Q: Which surface of the target, a Clostridium transglycosylase, does this nanobody cover?
Target: MLIKHAVCDKCYEHFSVKKLESAVMEDDISVEKNYFVCPSCGKEYVVNYADTEFRQNINRIIAIGDKIAQLRAVIKGKKKVSGEEYVKRYNEFNSLLTEQRKLIDRNKAISQKYKEKYKEEK
Starting nanobody: QVQLQESGGGLVQAGGSLRLSCAASGTTSYIIDTGWYRQAPGKERELVAGITRDGSTNYADSVKSRFTISRDNAKNTVYLQMNSLKPEDTAVYYCAATTYFVPDLVYWGQGTQVTVSS

Modelled complex:
């Protein structure tokens, strides 16, 4: 269950959201809309849009997460290394965190772009 | 999408133990964090224990030293080992996860009842 309690701002029905629906856009099959609907009036609530870049960014975000997990053993002192190696790994760790945050923020911007694009056509 | 299914709840006497399981399915490679929450009747839902993608854990003060969260990545399952159970631990226990795909949303399981009798 994704949302325990929601109130439709069109018909004021109270409901829960169990899962998101997904649909490709008719004008661009590379774009997926992820959304839920009010069960009473059918109003759609878009959660995000995902295009090819969005999905590529997700793959990189995941790969960074796995690398960060490996580096965390050194950072937490569970794997002893020289002081010079520690600084190198710490800098790499922070650089990856920064890249991951930028990709997450980029995906929010991608989704917002499509939210603006499709808002007036519906 | 990620689906979460809890199991392992039930009735147990005070001082007893239970192990809860949270099996994840779907796009489980997208999961960032997984946690256990509980809600007793008339109370707000509270965090019990969490585990990050890198394996770091955190616990509510009320359960420290008694509960242990762990993960089996091969089975996409997170466990909550609950020892020295008290009547105050009686609640519905929910598994919850966040993902990189929809980072502002939390995926919830349906919940499993834990009842600790005196």
């Amino acid at each position: 269950m994704l949302i325990k309690h929601a109130v439709c701002d069109k018909c004021y029905e109270h409901f829960s959201v169990k899962k998101l629906e997904s649909a490709v856009m008719e004008d661009d099959i590379s774009v997926e809309k992820n959304y839920f609907v009010c069960p009473s009036c059918g109003k759609e609530y878009v959660v995000n849009y995902a295009d090819t870049e969005f999905r590529q960014n997700i793959n990189r975000i995941i790969a960074i997460g796995d690398k960060i997990a490996q580096l965390r053993a050194v950072i937490k002192g569970k794997k002893k290394v020289s002081g010079e190696e520690y600084v190198k790994r710490y800098n790499e760790f922070n650089s990856l965190l920064t890249e991951q945050r930028k990709l997450i923020d980029r995906n929010k911007a991608i989704s917002q772009k499509y939210k603006e694009k499709y808002k007036e056509e519906k | 999408q990620v689906q979460l299914q809890e199991s392992g709840g039930g009735l147990v006497q005070a001082g007893g133990s239970l192990r809860l399981s949270c099996a994840a399915s779907g796009t489980t490679s997208y999961i960032i964090d997984t946690g256990w929450y509980r809600q007793a009747p008339g109370k707000e839902r509270e965090l019990v224990a969490g585990i990050t993608r890198d394996g770091s854990t955190n616990y509510a003060d009320s359960v420290k030293s008694r509960f242990t969260i762990s993960r089996d990545n091969a089975k996409n399952t997170v466990y909550l080992q609950m020892n020295s159970l008290k009547p105050e631990d009686t609640a519905v226990y929910y598994c919850a996860a966040t993902t990189y795909f929809v980072p502002d949303l939390v995926y919830w399981g349906q919940g499993t009842q834990v009842t600790v009798s005196s």

A: A helical face and the neighbouring strands and loops. Numbering runs sequentially along each chain, without an antibody scheme. Structures and outcomes alike are computed, not measured, with each mutation's effect inferred from the predicted interface.

Q: How does the nanobody's Asp54→Asn variant compare with the start in predicted affinity?

A: It falls short. Asp54, in CDR2, touches target Ala69 and forms a salt bridge with Arg72. Asparagine has no reliable pose, perhaps because it lacks the charge.

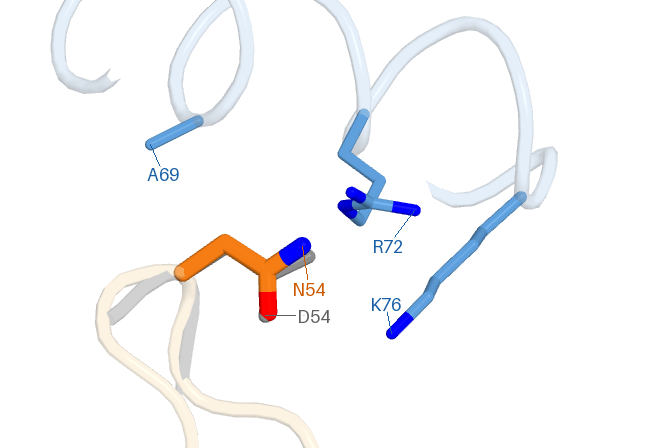
Asp54→Asn overlaid on the earlier pose near target Ala69 and Arg72, with the old side chain gray, the new orange and target residues blue. Dashes in these pictures mark polar contacts in a single prediction; the text goes by what most predictions agree on, which may be fewer bonds.

Q: True or false: Arg53→Tyr/Asp54→Gly/Phe101→Tyr binds less tightly than the running best.

A: True, far less in the prediction. CDR2 gives up salt bridges to target Asp66 and Arg72, while CDR3's Phe101, which lies against target Asn34, Ala50 and Phe54, gains a hydroxyl. The pose is uncertain, and no single mutation can be blamed.

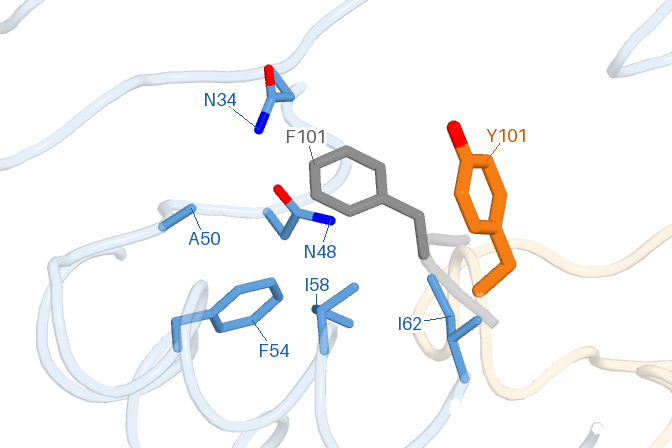
Phe101→Tyr near target Asn34, Ala50 and Phe54.

Q: Is Ser56→Pro/Phe101→Trp/Val102→Phe harmful or helpful?

A: Helpful, the prediction suggests, and it becomes the running best. In CDR2, proline rests on target Arg72, which serine only grazes. Trp101 keeps a backbone hydrogen bond to target Asn48 and covers Phe54, Arg55 and Ile58. Phe102 retains target Leu20, trading Val47 for Asn34 and Asn48. Fuller packing may explain the joint gain.

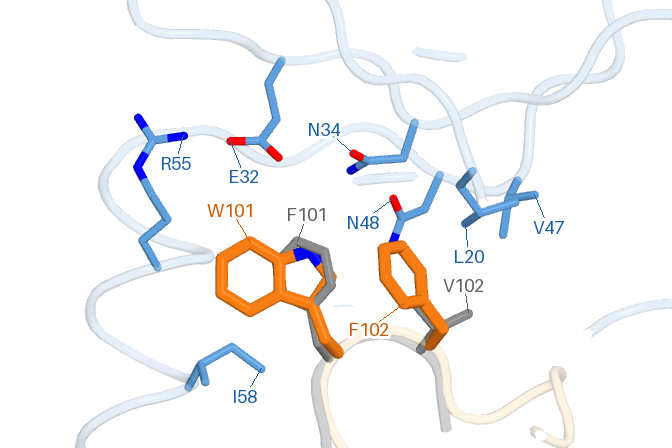
Phe101→Trp/Val102→Phe near target Leu20, Asn34, Arg55 and Ile58.

Q: How does Tyr100→Asn/Phe102→Trp compare with the running best?

A: Its predicted affinity is far lower, with no dependable pose. In CDR3, asparagine removes the ring covering target Ile61 and Ile62, and tryptophan may crowd the site beside target Leu20. Either could be responsible.

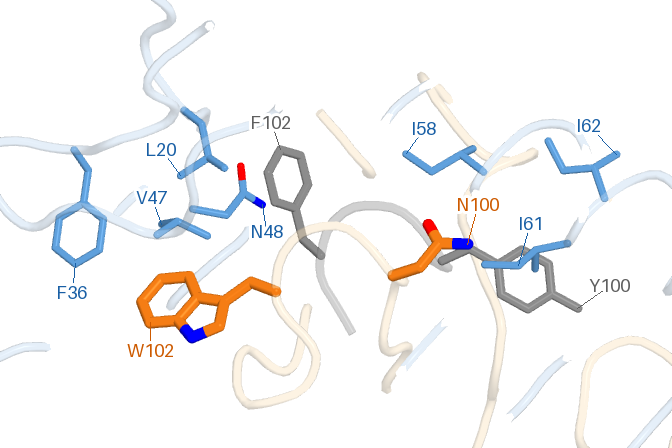
Tyr100→Asn/Phe102→Trp near target Leu20, Ile61 and Ile62.

Q: True or false: Trp101→Tyr weakens binding.

A: False; predicted binding is tighter, and tyrosine is carried forward. It keeps tryptophan's contacts, adds target Ala50 and hydrogen-bonds to Glu32. A hydroxyl-tipped ring seems to suit this greasy patch with an acidic edge.

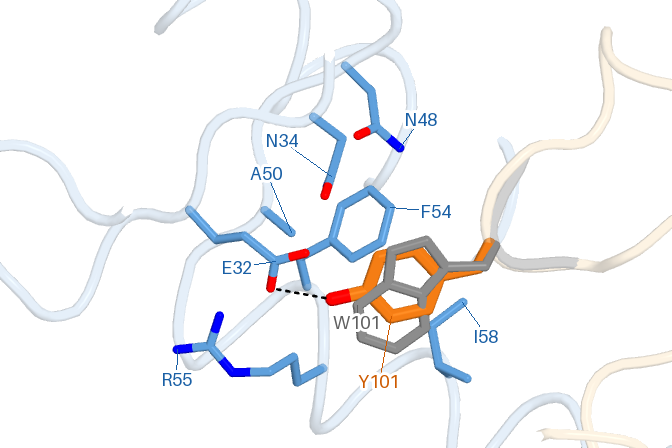
Trp101→Tyr near target Glu32, Ala50 and Phe54.

Q: Is Tyr101→Asn harmful or helpful?

A: Harmful, as modelled. The backbone bond to target Asn48 survives, but the Glu32 bond and the packing on Ala50, Phe54, Arg55 and Ile58 disappear. Asparagine is probably too short and polar to replace the ring.

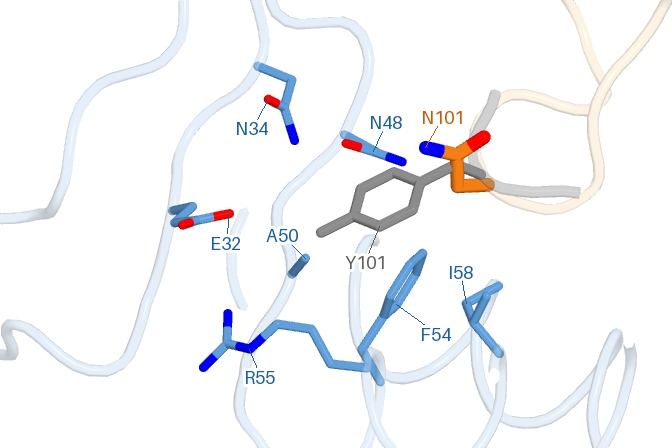
Tyr101→Asn near target Glu32, Asn48 and Phe54.

Q: How does Ser29→Ile/Pro56→Leu/Tyr101→Trp compare?

A: It is predicted to fall far short. CDR1's Ser29 only brushes target Ile62, Pro56 rests on target Arg72, and Tyr101 bonds to target Glu32. The variant's pose is unresolved, but Trp101 is accommodated earlier, so the other mutations may contribute.

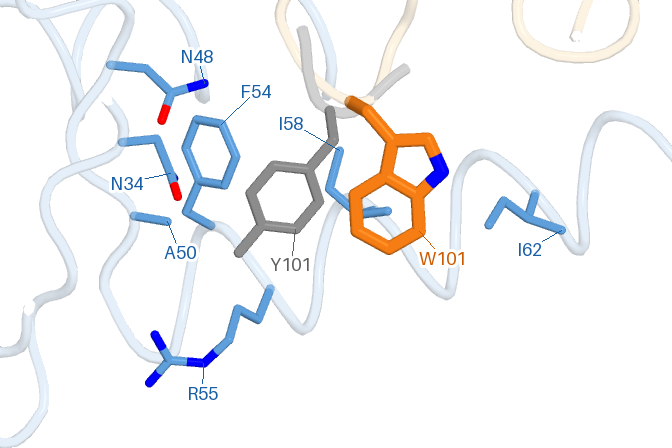
Tyr101→Trp near target Phe54, Arg55 and Ile58.

Q: True or false: Leu105→Pro binds less tightly.

A: True, much less by prediction, and no clear pose emerges. Leu105 in CDR3 nestles against target Leu20 and Val47. Proline shortens that hydrophobic reach and may distort the loop.

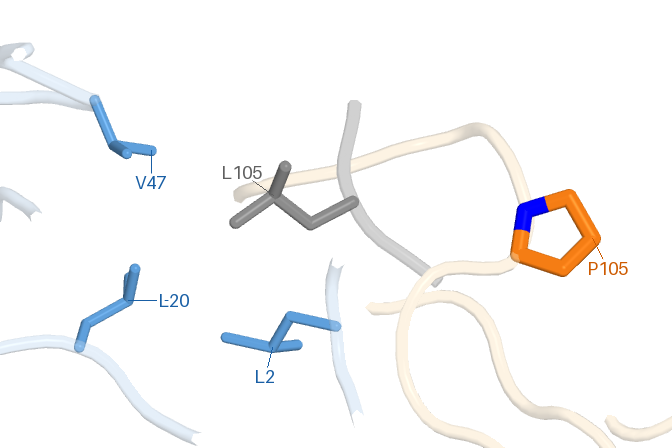
Leu105→Pro overlaid on the earlier pose near target Leu20 and Val47.

Q: Is Arg53→Tyr/Asp54→Gly harmful or helpful?

A: Harmful, the prediction indicates. Tyr53 touches target Gly65 and hydrogen-bonds to Asp66, while Gly54's backbone bonds to target Arg72. These neutral bonds apparently cannot replace two salt bridges, and packing on target Ile68, Ala69, Ile62 and Arg55 also recedes.

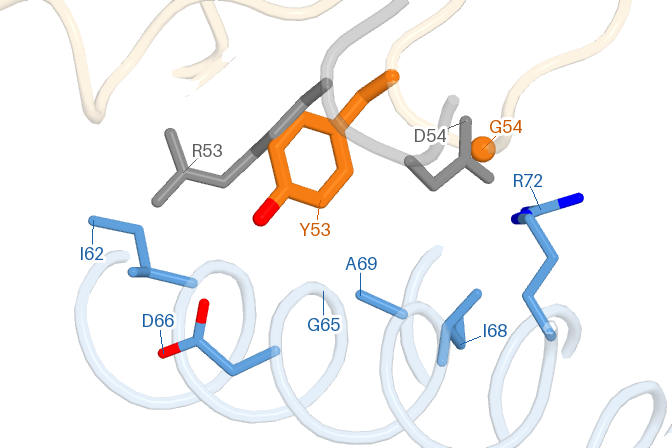
Arg53→Tyr/Asp54→Gly near target Gly65, Asp66 and Arg72.

Q: How does Tyr30→Asp/Tyr107→Phe compare?

A: It outperforms the running best in predicted affinity and replaces it. Yet CDR1's residue 30 withdraws from target Ile58 and Ile62, and CDR3's residue 107 leaves target Leu2, just skimming Met1. The nanobody's Arg53 and Asp54 gain packing on target Gly65 and Arg72, while Tyr101 loses target Arg55. A small repositioning may help, but the mutated residues' contacts don't explain the gain.

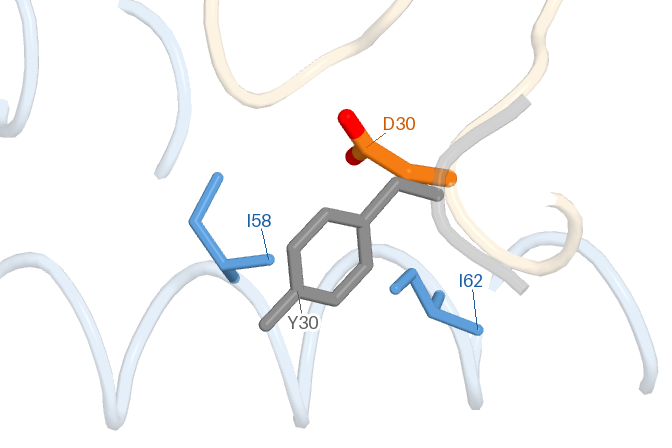
Tyr30→Asp near target Ile58 and Ile62.

Q: True or false: Asp54→Pro/Tyr101→Leu binds less tightly.

A: True; the predicted loss is large and the pose uncertain. Proline cannot form the salt bridge to target Arg72, and leucine lacks both the ring and the hydroxyl for target Glu32. Their effects cannot be separated.

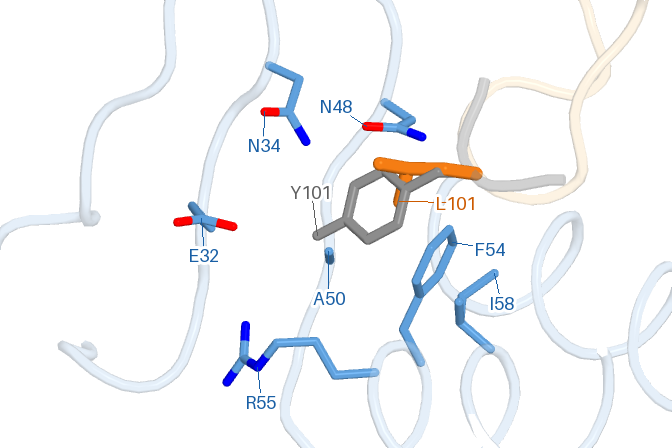
Tyr101→Leu near target Glu32, Phe54 and Ile58.

Q: Is Arg53→Glu harmful or helpful?

A: Very harmful, by prediction. Arginine lies over target Gly65 and pairs with Asp66. Glutamate would face a like charge there, which plausibly explains why it finds no settled pose.

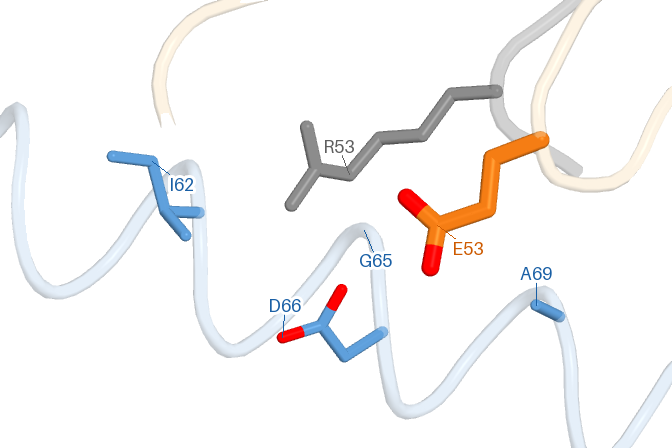
Arg53→Glu overlaid on the earlier pose near target Gly65 and Asp66.

Q: How does Ile32→Arg/Asp54→Asn/Tyr101→Trp compare?

A: It closely matches the running best in predicted affinity and is not adopted. CDR1's residue 32 makes no steady contact either way. Asn54 swaps the salt bridge for a backbone hydrogen bond to target Arg72, and Trp101 loses target Glu32 but gains Arg55. Both losses are thus tolerable here, though the contacts leave the reason unclear.

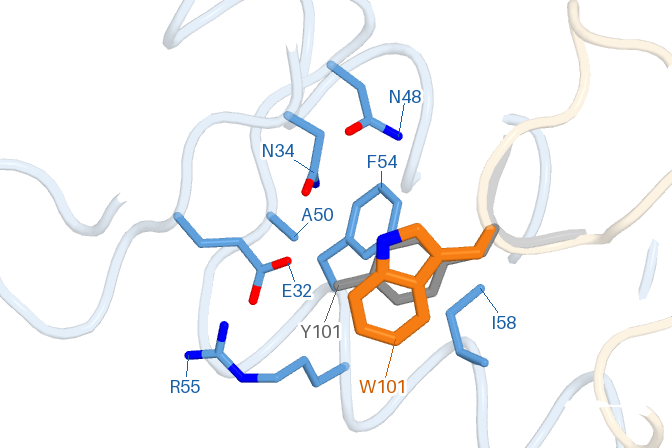
Tyr101→Trp near target Glu32, Phe54 and Arg55.

Q: True or false: Asp30→Tyr/Asp54→Asn/Tyr101→Trp binds less tightly.

A: True, as computed. Tyr30 regains target Ile58 and Ile62, but Asn54 holds only Ile68, Trp101 misses Glu32, and Arg53 leaves Gly65. This differs from the previous variant only at nanobody positions 30 and 32, so Tyr30 may hinder or Arg32 may help.

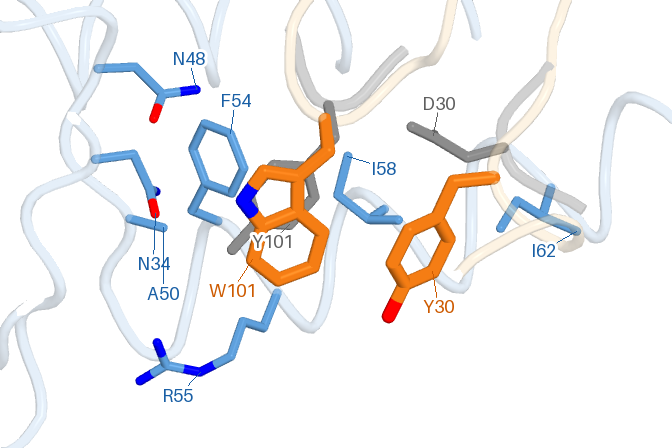
Asp30→Tyr/Tyr101→Trp near target Phe54, Ile58 and Ile62.

Q: Is Ser29→Ile/Tyr100→Glu/Leu105→Phe harmful or helpful?

A: Strongly harmful in the prediction, with no trustworthy pose. Tyr100 hydrogen-bonds to target Gln100 and sits among Ile61, Ile62 and Ile104, an unlikely home for a charge. Added bulk at nanobody position 29, beside target Ile62, or 105, against target Leu20 and Val47, could also matter.

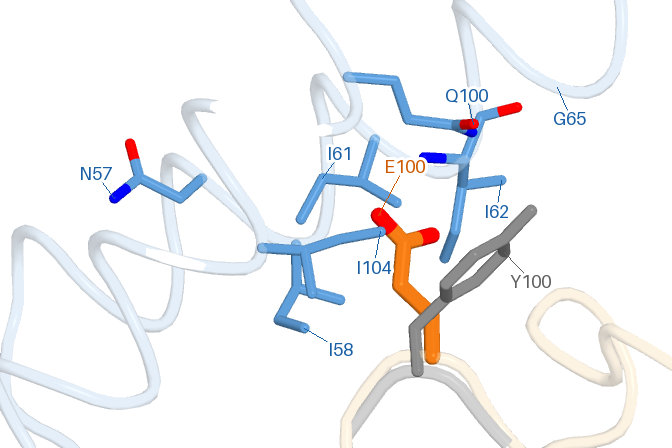
Tyr100→Glu overlaid on the earlier pose near target Ile61, Gln100 and Ile104.

Q: How does Phe107→Tyr compare?

A: It falls short in predicted affinity. Tyrosine restores contact with target Leu2, but the nanobody's Arg53 slips off target Gly65. This isolates a preference for phenylalanine, though local contacts don't explain it.

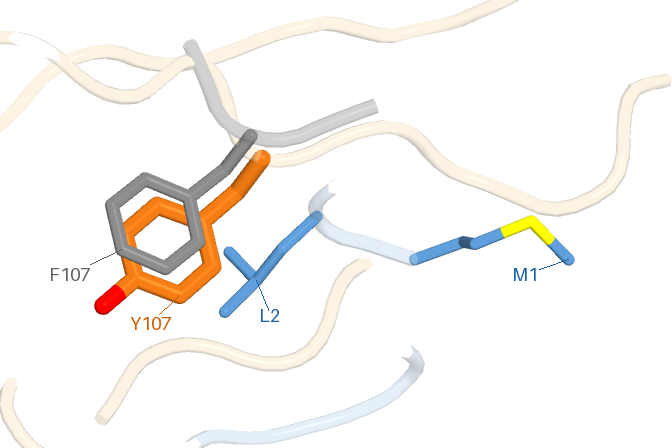
Phe107→Tyr near target Met1 and Leu2.

Q: True or false: Ser29→Gly/Tyr100→Leu binds less tightly.

A: True, far less as modelled. Gly29, like serine, scarcely reaches target Ile62. Leu100 keeps target Ile61 and Ile104 but loses Ile62 and the Gln100 bond, and CDR2's packing loosens. The missing tyrosine is the likelier cause, although glycine could unsettle CDR1.

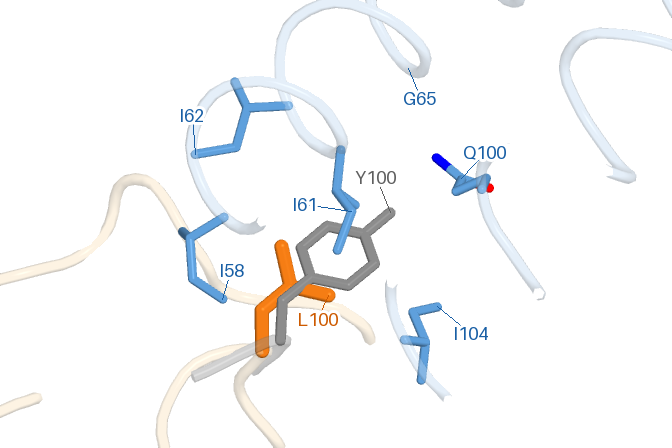
Tyr100→Leu near target Ile61, Ile62, Gln100 and Ile104.

Q: Is Ser29→Arg/Asp30→His/Phe102→Val harmful or helpful?

A: Very harmful, the prediction suggests. Arg29 bonds to target Asn59 and touches Ile62, His30 meets target Ile58, and Val102 trades target Asn48 for Val47. Meanwhile Tyr100 loses target Gln100 and Ile104, so the new contacts may displace more valuable ones.

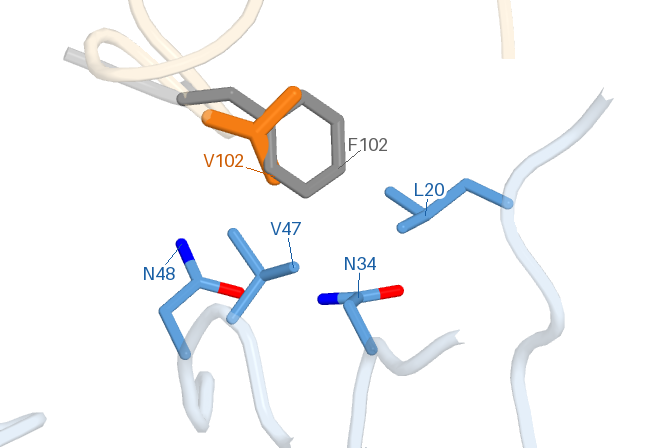
Phe102→Val near target Leu20, Val47 and Asn48.

Q: Which design is best overall?

A: The one carrying Tyr30→Asp/Ser56→Pro/Phe101→Tyr/Val102→Phe/Tyr107→Phe. It is predicted to bind far better than the start, with moderate confidence in its interface.
Final nanobody: QVQLQESGGGLVQAGGSLRLSCAASGTTSDIIDTGWYRQAPGKERELVAGITRDGPTNYADSVKSRFTISRDNAKNTVYLQMNSLKPEDTAVYYCAATTYYFPDLVFWGQGTQVTVSS

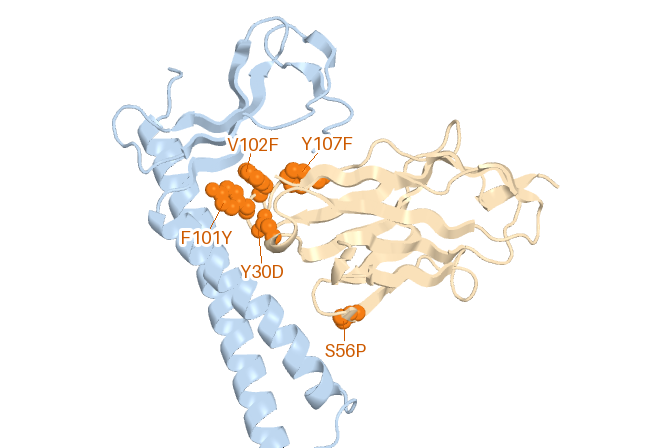
The final complex, with the target pale blue, the nanobody pale orange and side chains that differ from the start as orange spheres.

Q: What does this target want from a binder?

A: The predictions favor an aromatic CDR3. Tyr100 covers the target's helical isoleucines and bonds to Gln100, while Tyr101 spans target Phe54 and Ile58 and reaches Glu32. Phe102 and Leu105 cover target Leu20, and position 107 prefers phenylalanine to tyrosine.

In CDR2, they favor complementary charges: Arg53 for target Asp66 and, less strictly, Asp54 for target Arg72. Pro56 and Asp30 belong to the best design, but neither is tested alone.

They disfavor an acid at nanobody position 53, proline at 105 and asparagine at 101. Every variant replacing Tyr100 or Ser29 also fares much worse, though always alongside other mutations. Extra contact from CDR1 or position 107 brings no evident reward.